The target is the YokE-like PH domain-containing protein from Pseudoleptotrichia goodfellowii.

Target sequence: MAFKKLDIKGNIEKYFRENGISYDRNYLLLARRKLFWNIWDVYSQIEEELSKACVVLVKKDEVEFFFCPIKMNGFSSMTMKIGEKRFKLNKNEILSFEIKKILIAYKIRIETKDSVEVFFVEGKIFGKNWIDENVEYIKELLK

Starting minibinder: DEDLIIQFQMASPNIIMTAMNITRLMKEGKEDSPKEIRKDLKQLRALIDAAELVADEWIKRNQ

Folding the sequences together gives this model.
């Protein structure tokens, strides 16, 4: 079975429509990243990182997170399961929400009283122009 | 810089997956496969250029 590209944008928007969730350009797929030092661990680390992906939906007064595990099926396909777990943070629970453009990606740092979380988002060089558009929309919304 | 190493590691899986998708398109041999293969080859070049950009910055900082 050959690899097929995962339509991330389409899957997220379908989930939002099917669940009556209003959206605009105000969502992103967030991934945690950590260094790996063993090339034999590359596949298993990619699987682990994809299993912990989440969608963030940014609104004026709240931010909602949707757990979004992505499973790799060898090199043949990927599947995406959105929203089995969800949680919200109100604006007053968020101490900071920072989006920084780095060389080929965006680095997102979200601070609450209990934690600091760092995520990475692929930029346009990965062929996903909608991400750049959504980042600009979110930056304006967070002003 | 860990951020540079992380960014290089973001490009590597995308390079592999793009190459595998080109293989899939060749095996399927559909009418639109040649056009999609050209598109993926262009993407592959862009990914290699991105990896080079990150690596060059790391080299610059570590000379």
């Amino acid at each position: 079975m050959a690899f097929k590209k995962l339509d991330i944008k389409g899957n997220i928007e379908k989930y939002f429509r099917e669940n009556g969730i209003s959206y605009d350009r105000n969502y992103l797929l967030l991934a945690r990243r950590k260094l790996f030092w063993n090339i034999w661990d590359v596949y298993s680390q990619i699987e682990e990182e994809l299993s912990k992906a989440c969608v963030v939906l940014v609104k004026k007064d709240e931010v909602e997170f949707f757990f979004c595990p992505i499973k790799m099926n060898g090199f043949s396909s990927m599947t995406m399961k959105i929203g089995e777990k969800r949680f919200k943070l109100n604006k007053n629970e968020i101490l900071s929400f920072e989006i920084k453009k780095i060389l080929i990606a965006y680095k997102i740092r979200i601070e609450t009283k209990d934690s600091v979380e760092v995520f990475f988002v692929e930029g346009k060089i990965f062929g996903k122009n909608w991400i750049d558009e959504n980042v600009e929309y979110i930056k304006e919304l967070l002003k | 810089d860990e951020d540079l190493i992380i960014q290089f590691q973001m490009a590597s899986p995308n390079i592999i997956m793009t190459a595998m998708n080109i293989t899939r398109l060749m095996k399927e041999g559909k009418e639109d496969s040649p056009k999609e293969i050209r598109k993926d080859l262009k993407q592959l070049r862009a990914l290699i250029d991105a990896a080079e950009l990150v690596a060059d910055e790391w080299i610059k900082r570590n000379q």

All structures and binding effects here were computed rather than measured, and they could be mistaken.

With M17->F/Q43->Y, predicted affinity rose over the starting design. In the binder's first helix, M17 had touched target F3, M72 and F75. The phenylalanine kept F75 and reached target Y43 and I46 instead, plausibly a good setting for an aromatic ring. On the second helix, the new tyrosine lay against target K4, giving up the glutamine's hydrogen bond to the target F126 backbone. This design became the template, meaning the best so far and the basis for further edits.

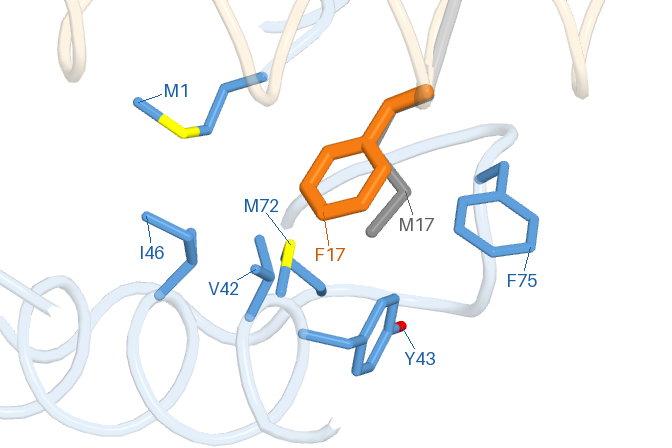
M17->F near target Y43, I46 and F75, with the old binder overlaid on the new pose, the old side chain gray, the new one orange and target residues blue. The close-ups each come from a single predicted structure, whose polar contacts are dashed; a bond that most other predictions lack is treated as absent in the text.

For N21->D/A50->G, modelled binding moved upward. Binder residue 21 left target F75 for M1 and formed a salt bridge with K5, which may explain the gain. Glycine at 50 only grazed target I104 and I125, where alanine had rested, while binder Q9 gained a hydrogen bond to the target K34 backbone. Both edits entered the template.

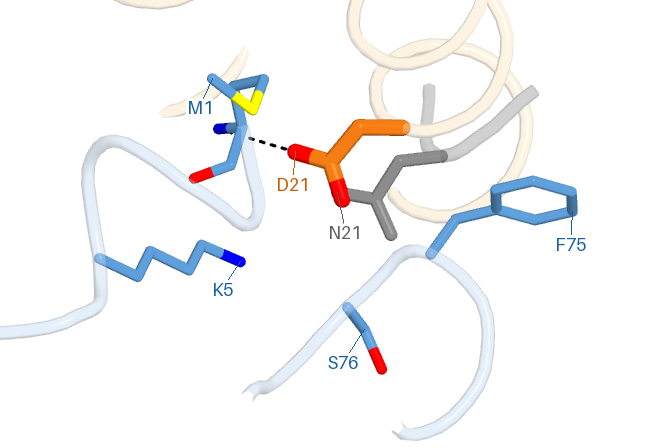
N21->D with target M1, K5 and F75.

M10->R/D40->E probably left the binder holding the target far less tightly, and was dropped. No reliable pose emerged. Binder M10 had sat among target R33, A105, F120 and E122, whereas D40 only brushed target M1. I suspect the arginine, which put a charge into a partly hydrophobic site beside another arginine.

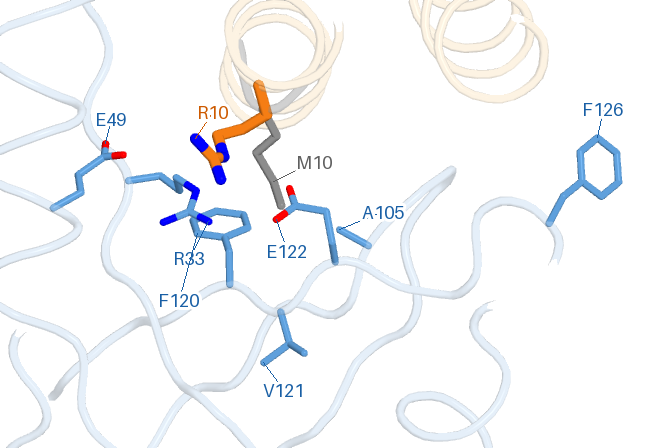
M10->R among target R33, A105, F120 and E122.

Predicted affinity fell sharply after N14->P/V54->F, so the template stood. The binder's new phenylalanine added target I102 and A105 to the valine's L103 and I104, and the proline added F126 to F3. However, the pose shifted, and binder Q7 lost its hydrogen bond to the target L103 backbone. Either a proline within the helix or the bulky ring could have been responsible.

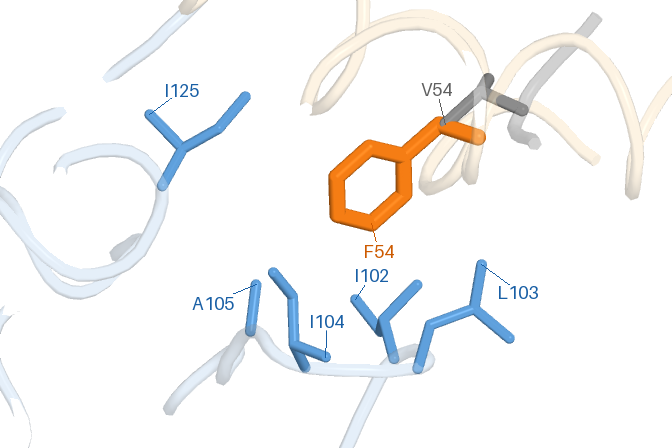
V54->F beside target I102, L103, I104 and A105.

D3->E/Q7->K sent computed binding steeply downward and was discarded. Binder D3 had formed a salt bridge with target K107, and Q7 had hydrogen-bonded to the backbone of target L103 and I104. With no trustworthy pose, the new contacts were unknown, but lysine cannot both donate and accept hydrogen bonds as glutamine's amide does.

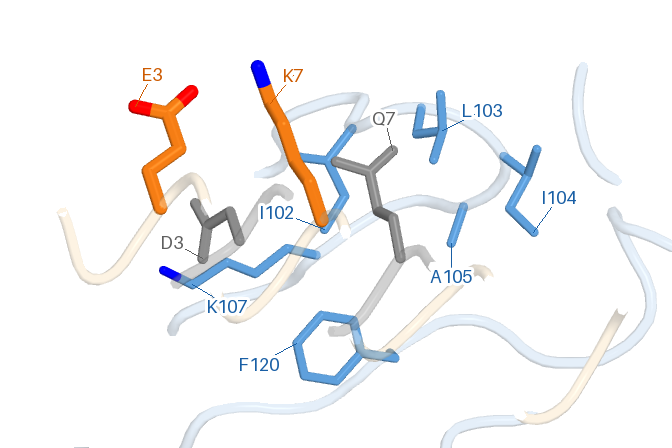
D3->E/Q7->K near target L103, I104 and K107.

R24->L/G50->R was expected to loosen binding, and was not kept. The leucine removed a like-charge pairing with target K5 and moved from S76 to F75. The arginine lay along target I104 and I125, hydrogen-bonding to the I104 and G123 backbones. Both looked helpful, but binder L47 lost target F126, so the large side chain may have disturbed the second helix's fit.

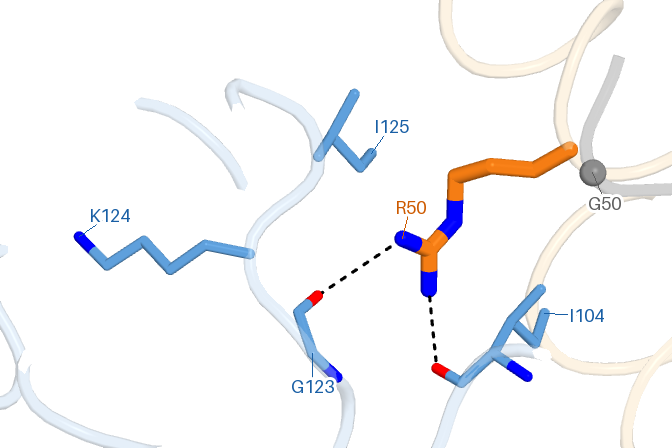
G50->R with target I104, G123 and I125.

Against the template, modelled affinity decreased with L4->P/A11->I, and both were left behind. Isoleucine pressed more fully against target I104 and F126 than alanine had, while proline lost the leucine's faint touch on target L103. Binder E2 and D3 also lost packing with target L35 and K107, suggesting that proline unsettled the start of the helix.

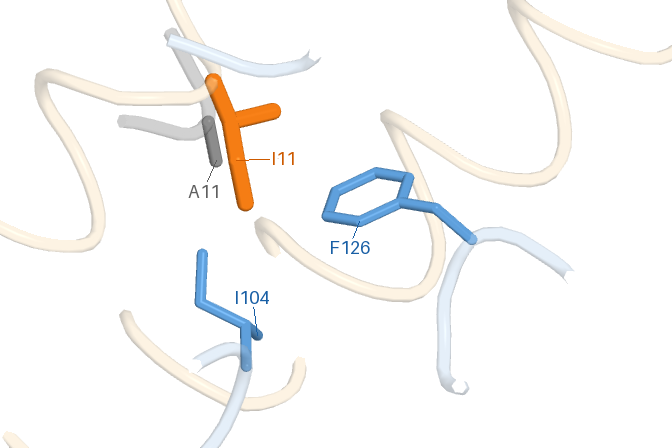
A11->I beside target I104 and F126.

For Y43->Q/G50->A, which restored two starting residues, the predicted direction was down, and the template was unchanged. Binder Y43, by then against target M1 and F126, gave way to a glutamine touching K4. Alanine regained target I104 and I125, but binder Q9 lost its hydrogen bond to target K34. Evidently the tyrosine, the glycine or both had been contributing.

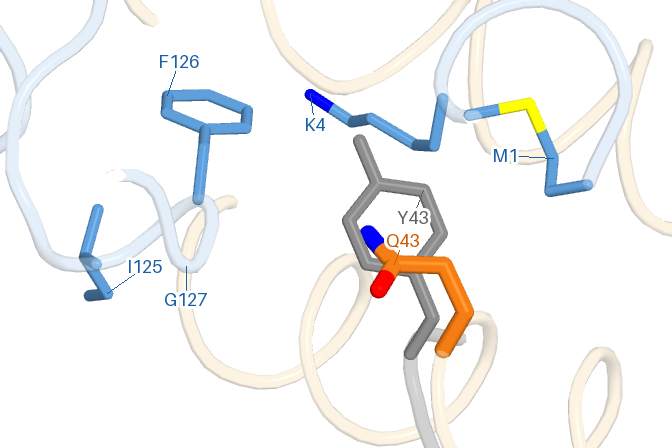
Y43->Q near target M1, K4 and F126.

Q7->A/N14->D likely weakened binding and was set aside. Alanine could not make the glutamine's hydrogen bonds to the target L103 and I104 backbone. At binder position 14, contact with target F3 was replaced by a negative charge close to target E122. Either change could account for the loss.

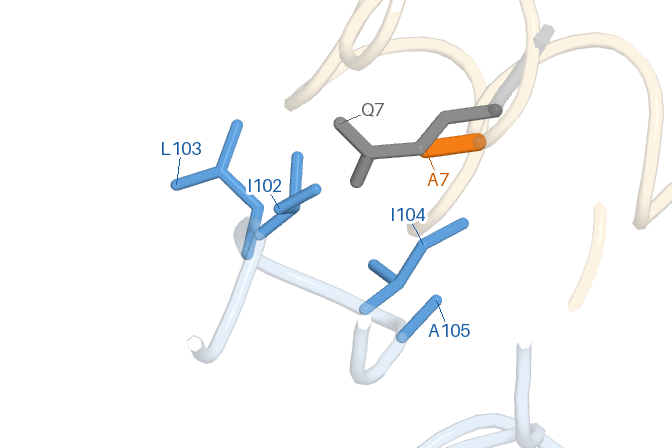
Q7->A with target I102, L103 and I104.

Computed affinity declined with L4->E/E57->A, so neither was retained. Binder L4 had skimmed target L103, and its replacement made no lasting contact. Shortening binder E57 removed most of its contact with that leucine, and binder Q7 stopped packing there too. Leaving this hydrophobic side chain less covered may have been the cost.

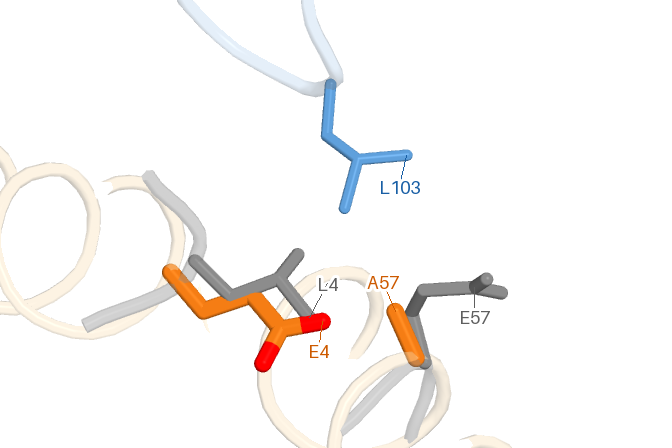
L4->E/E57->A around target L103.

P13->G/N14->R moved predicted binding upward, giving a new template. The arginine kept target F3, added F126 and formed a salt bridge with E122, the residue that aspartate had seemed to repel. Its long stem and charged tip appeared to suit this mixed aromatic and acidic site. Glycine surrendered most of the proline's contact with target V42 and I46, though removing a proline may have relaxed the helix.

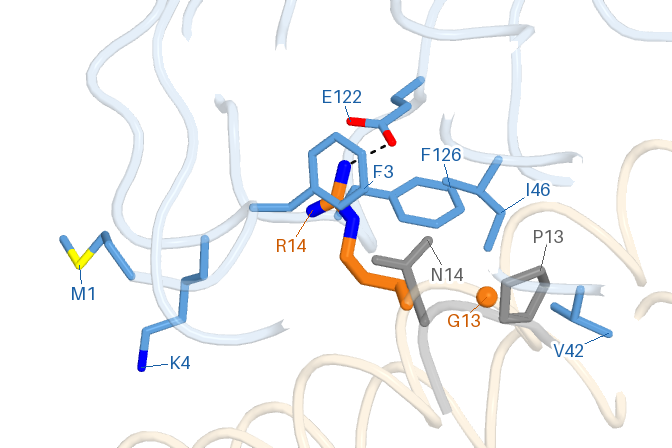
P13->G/N14->R with target F3, I46, E122 and F126.

I6->Y/M20->D probably made binding much weaker, and the template stayed. The tyrosine kept target R33 and F120, reached K34 and hydrogen-bonded to E49, but left L35. The aspartate traded methionine's contact with target F75 for a hydrogen bond to target Y43. Binder I5 also lost L35, and Q9 its bond to K34. The new polar contacts apparently did not repay the lost hydrophobic ones.

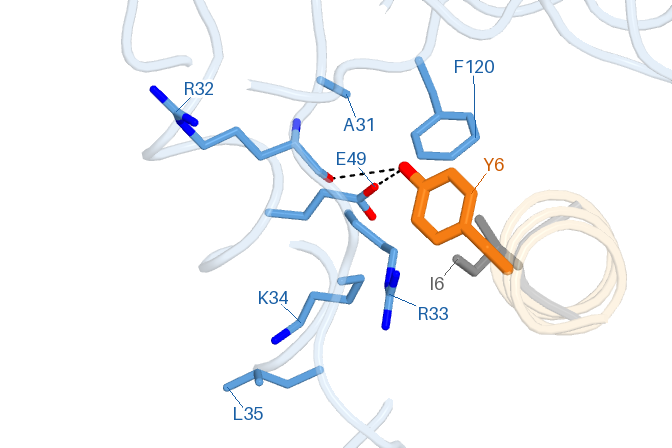
I6->Y among target R33, K34, L35, E49 and F120.

Modelled affinity increased with T23->V/K39->E, and both were carried forward. Binder residue 23 had no consistent target contact before or after, and residue 39 remained at the fringe of target K4. Binder D40 even lost its salt bridge to K4, so the contacts did not explain the gain. Swapping a positive charge for a negative one near that lysine might have helped.

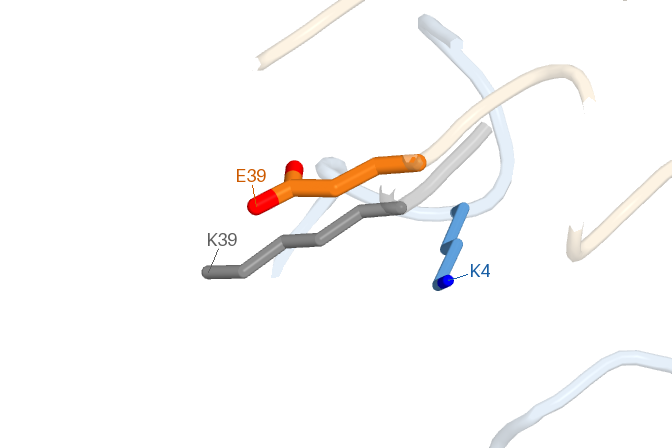
K39->E near target K4.

For Q7->K/L53->A, predicted binding dropped a long way, and the design was abandoned. Binder L53 had touched target L103, and Q7 had held the backbone there. Again no dependable pose was found. Both designs with lysine at 7 ended this way, which pointed to that edit, although it was never tried alone.

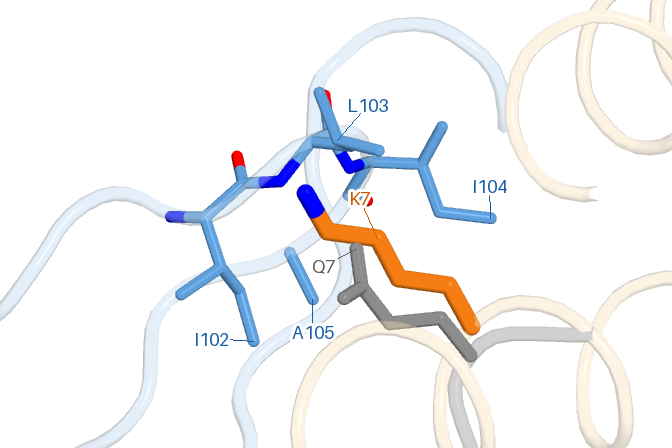
Q7->K beside target L103 and I104, with the variant overlaid on the earlier design's pose.

F17->L/A46->M was expected to leave binding about as tight, so the template was kept. Leucine held on to target Y43, I46, M72 and F75, losing F3 and M78 but gaining M1. On the binder's second helix, methionine firmed up a marginal contact with target I125. Position 17 may simply need a sizeable hydrophobic group, though the edits could have offset each other.

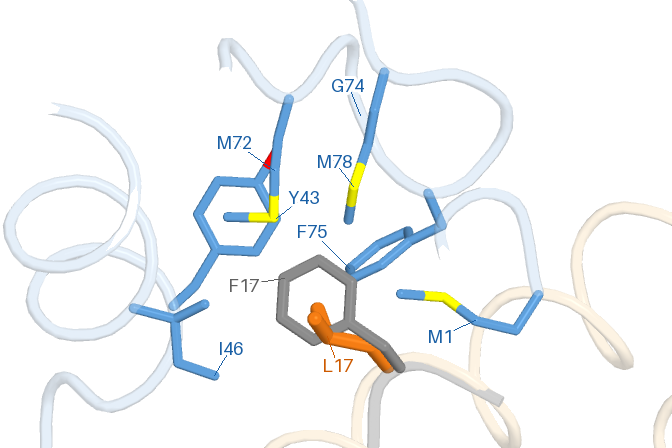
F17->L among target Y43, I46, M72 and F75.

Computed affinity fell heavily with R14->L/V54->I, and neither edit was adopted. Leucine kept target F3 but lost F126 and the E122 salt bridge, while binder M10 slipped off target A105 and F126. Isoleucine touched target L103 and I104 just as valine had, making the loss of arginine the likelier cause.

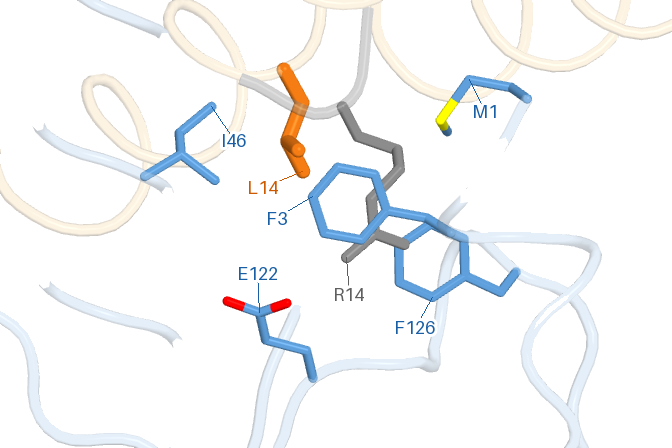
R14->L with target F3, E122 and F126.

The best design overall carried P13->G/N14->R/M17->F/N21->D/T23->V/K39->E/Q43->Y/A50->G. It was predicted to bind far better than the start, with a confidently modelled interface.

Final sequence: DEDLIIQFQMASGRIIFTAMDIVRLMKEGKEDSPKEIREDLKYLRALIDGAELVADEWIKRNQ

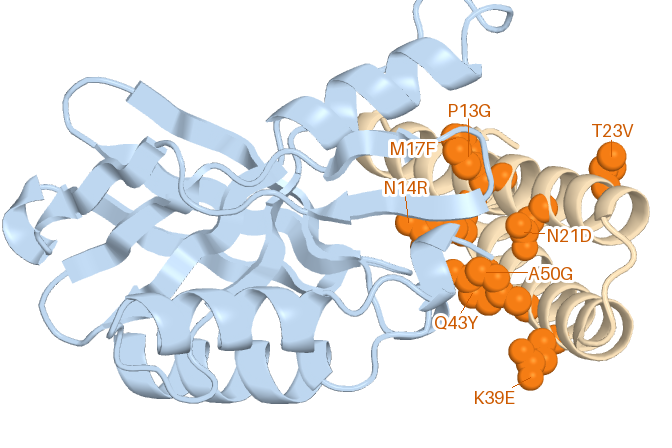
The whole final complex, with the target pale blue, the binder pale orange and side chains that differ from the start as orange spheres.

Since edits came in pairs, individual credit remains an inference. On the binder's first helix, the predictions favored glutamine at 7 for the target L103 and I104 backbone, methionine at 10 beside target A105 and F126, and arginine at 14 for target E122. They also favored hydrophobic residues at 6, 17 and 20, the last two facing target F75, and aspartate at 21 near target M1 and K5.

On the second helix, they favored tyrosine at 43 against target M1 and F126, glycine at 50, glutamate at 39, and keeping binder L53, V54 and E57 over target L103. Predicted binding was poorer in designs with new prolines in the first helix, lysine at 7, arginine at 10, aspartate at 14 or 20, or larger side chains at 6, 50 or 54, even when these added contacts.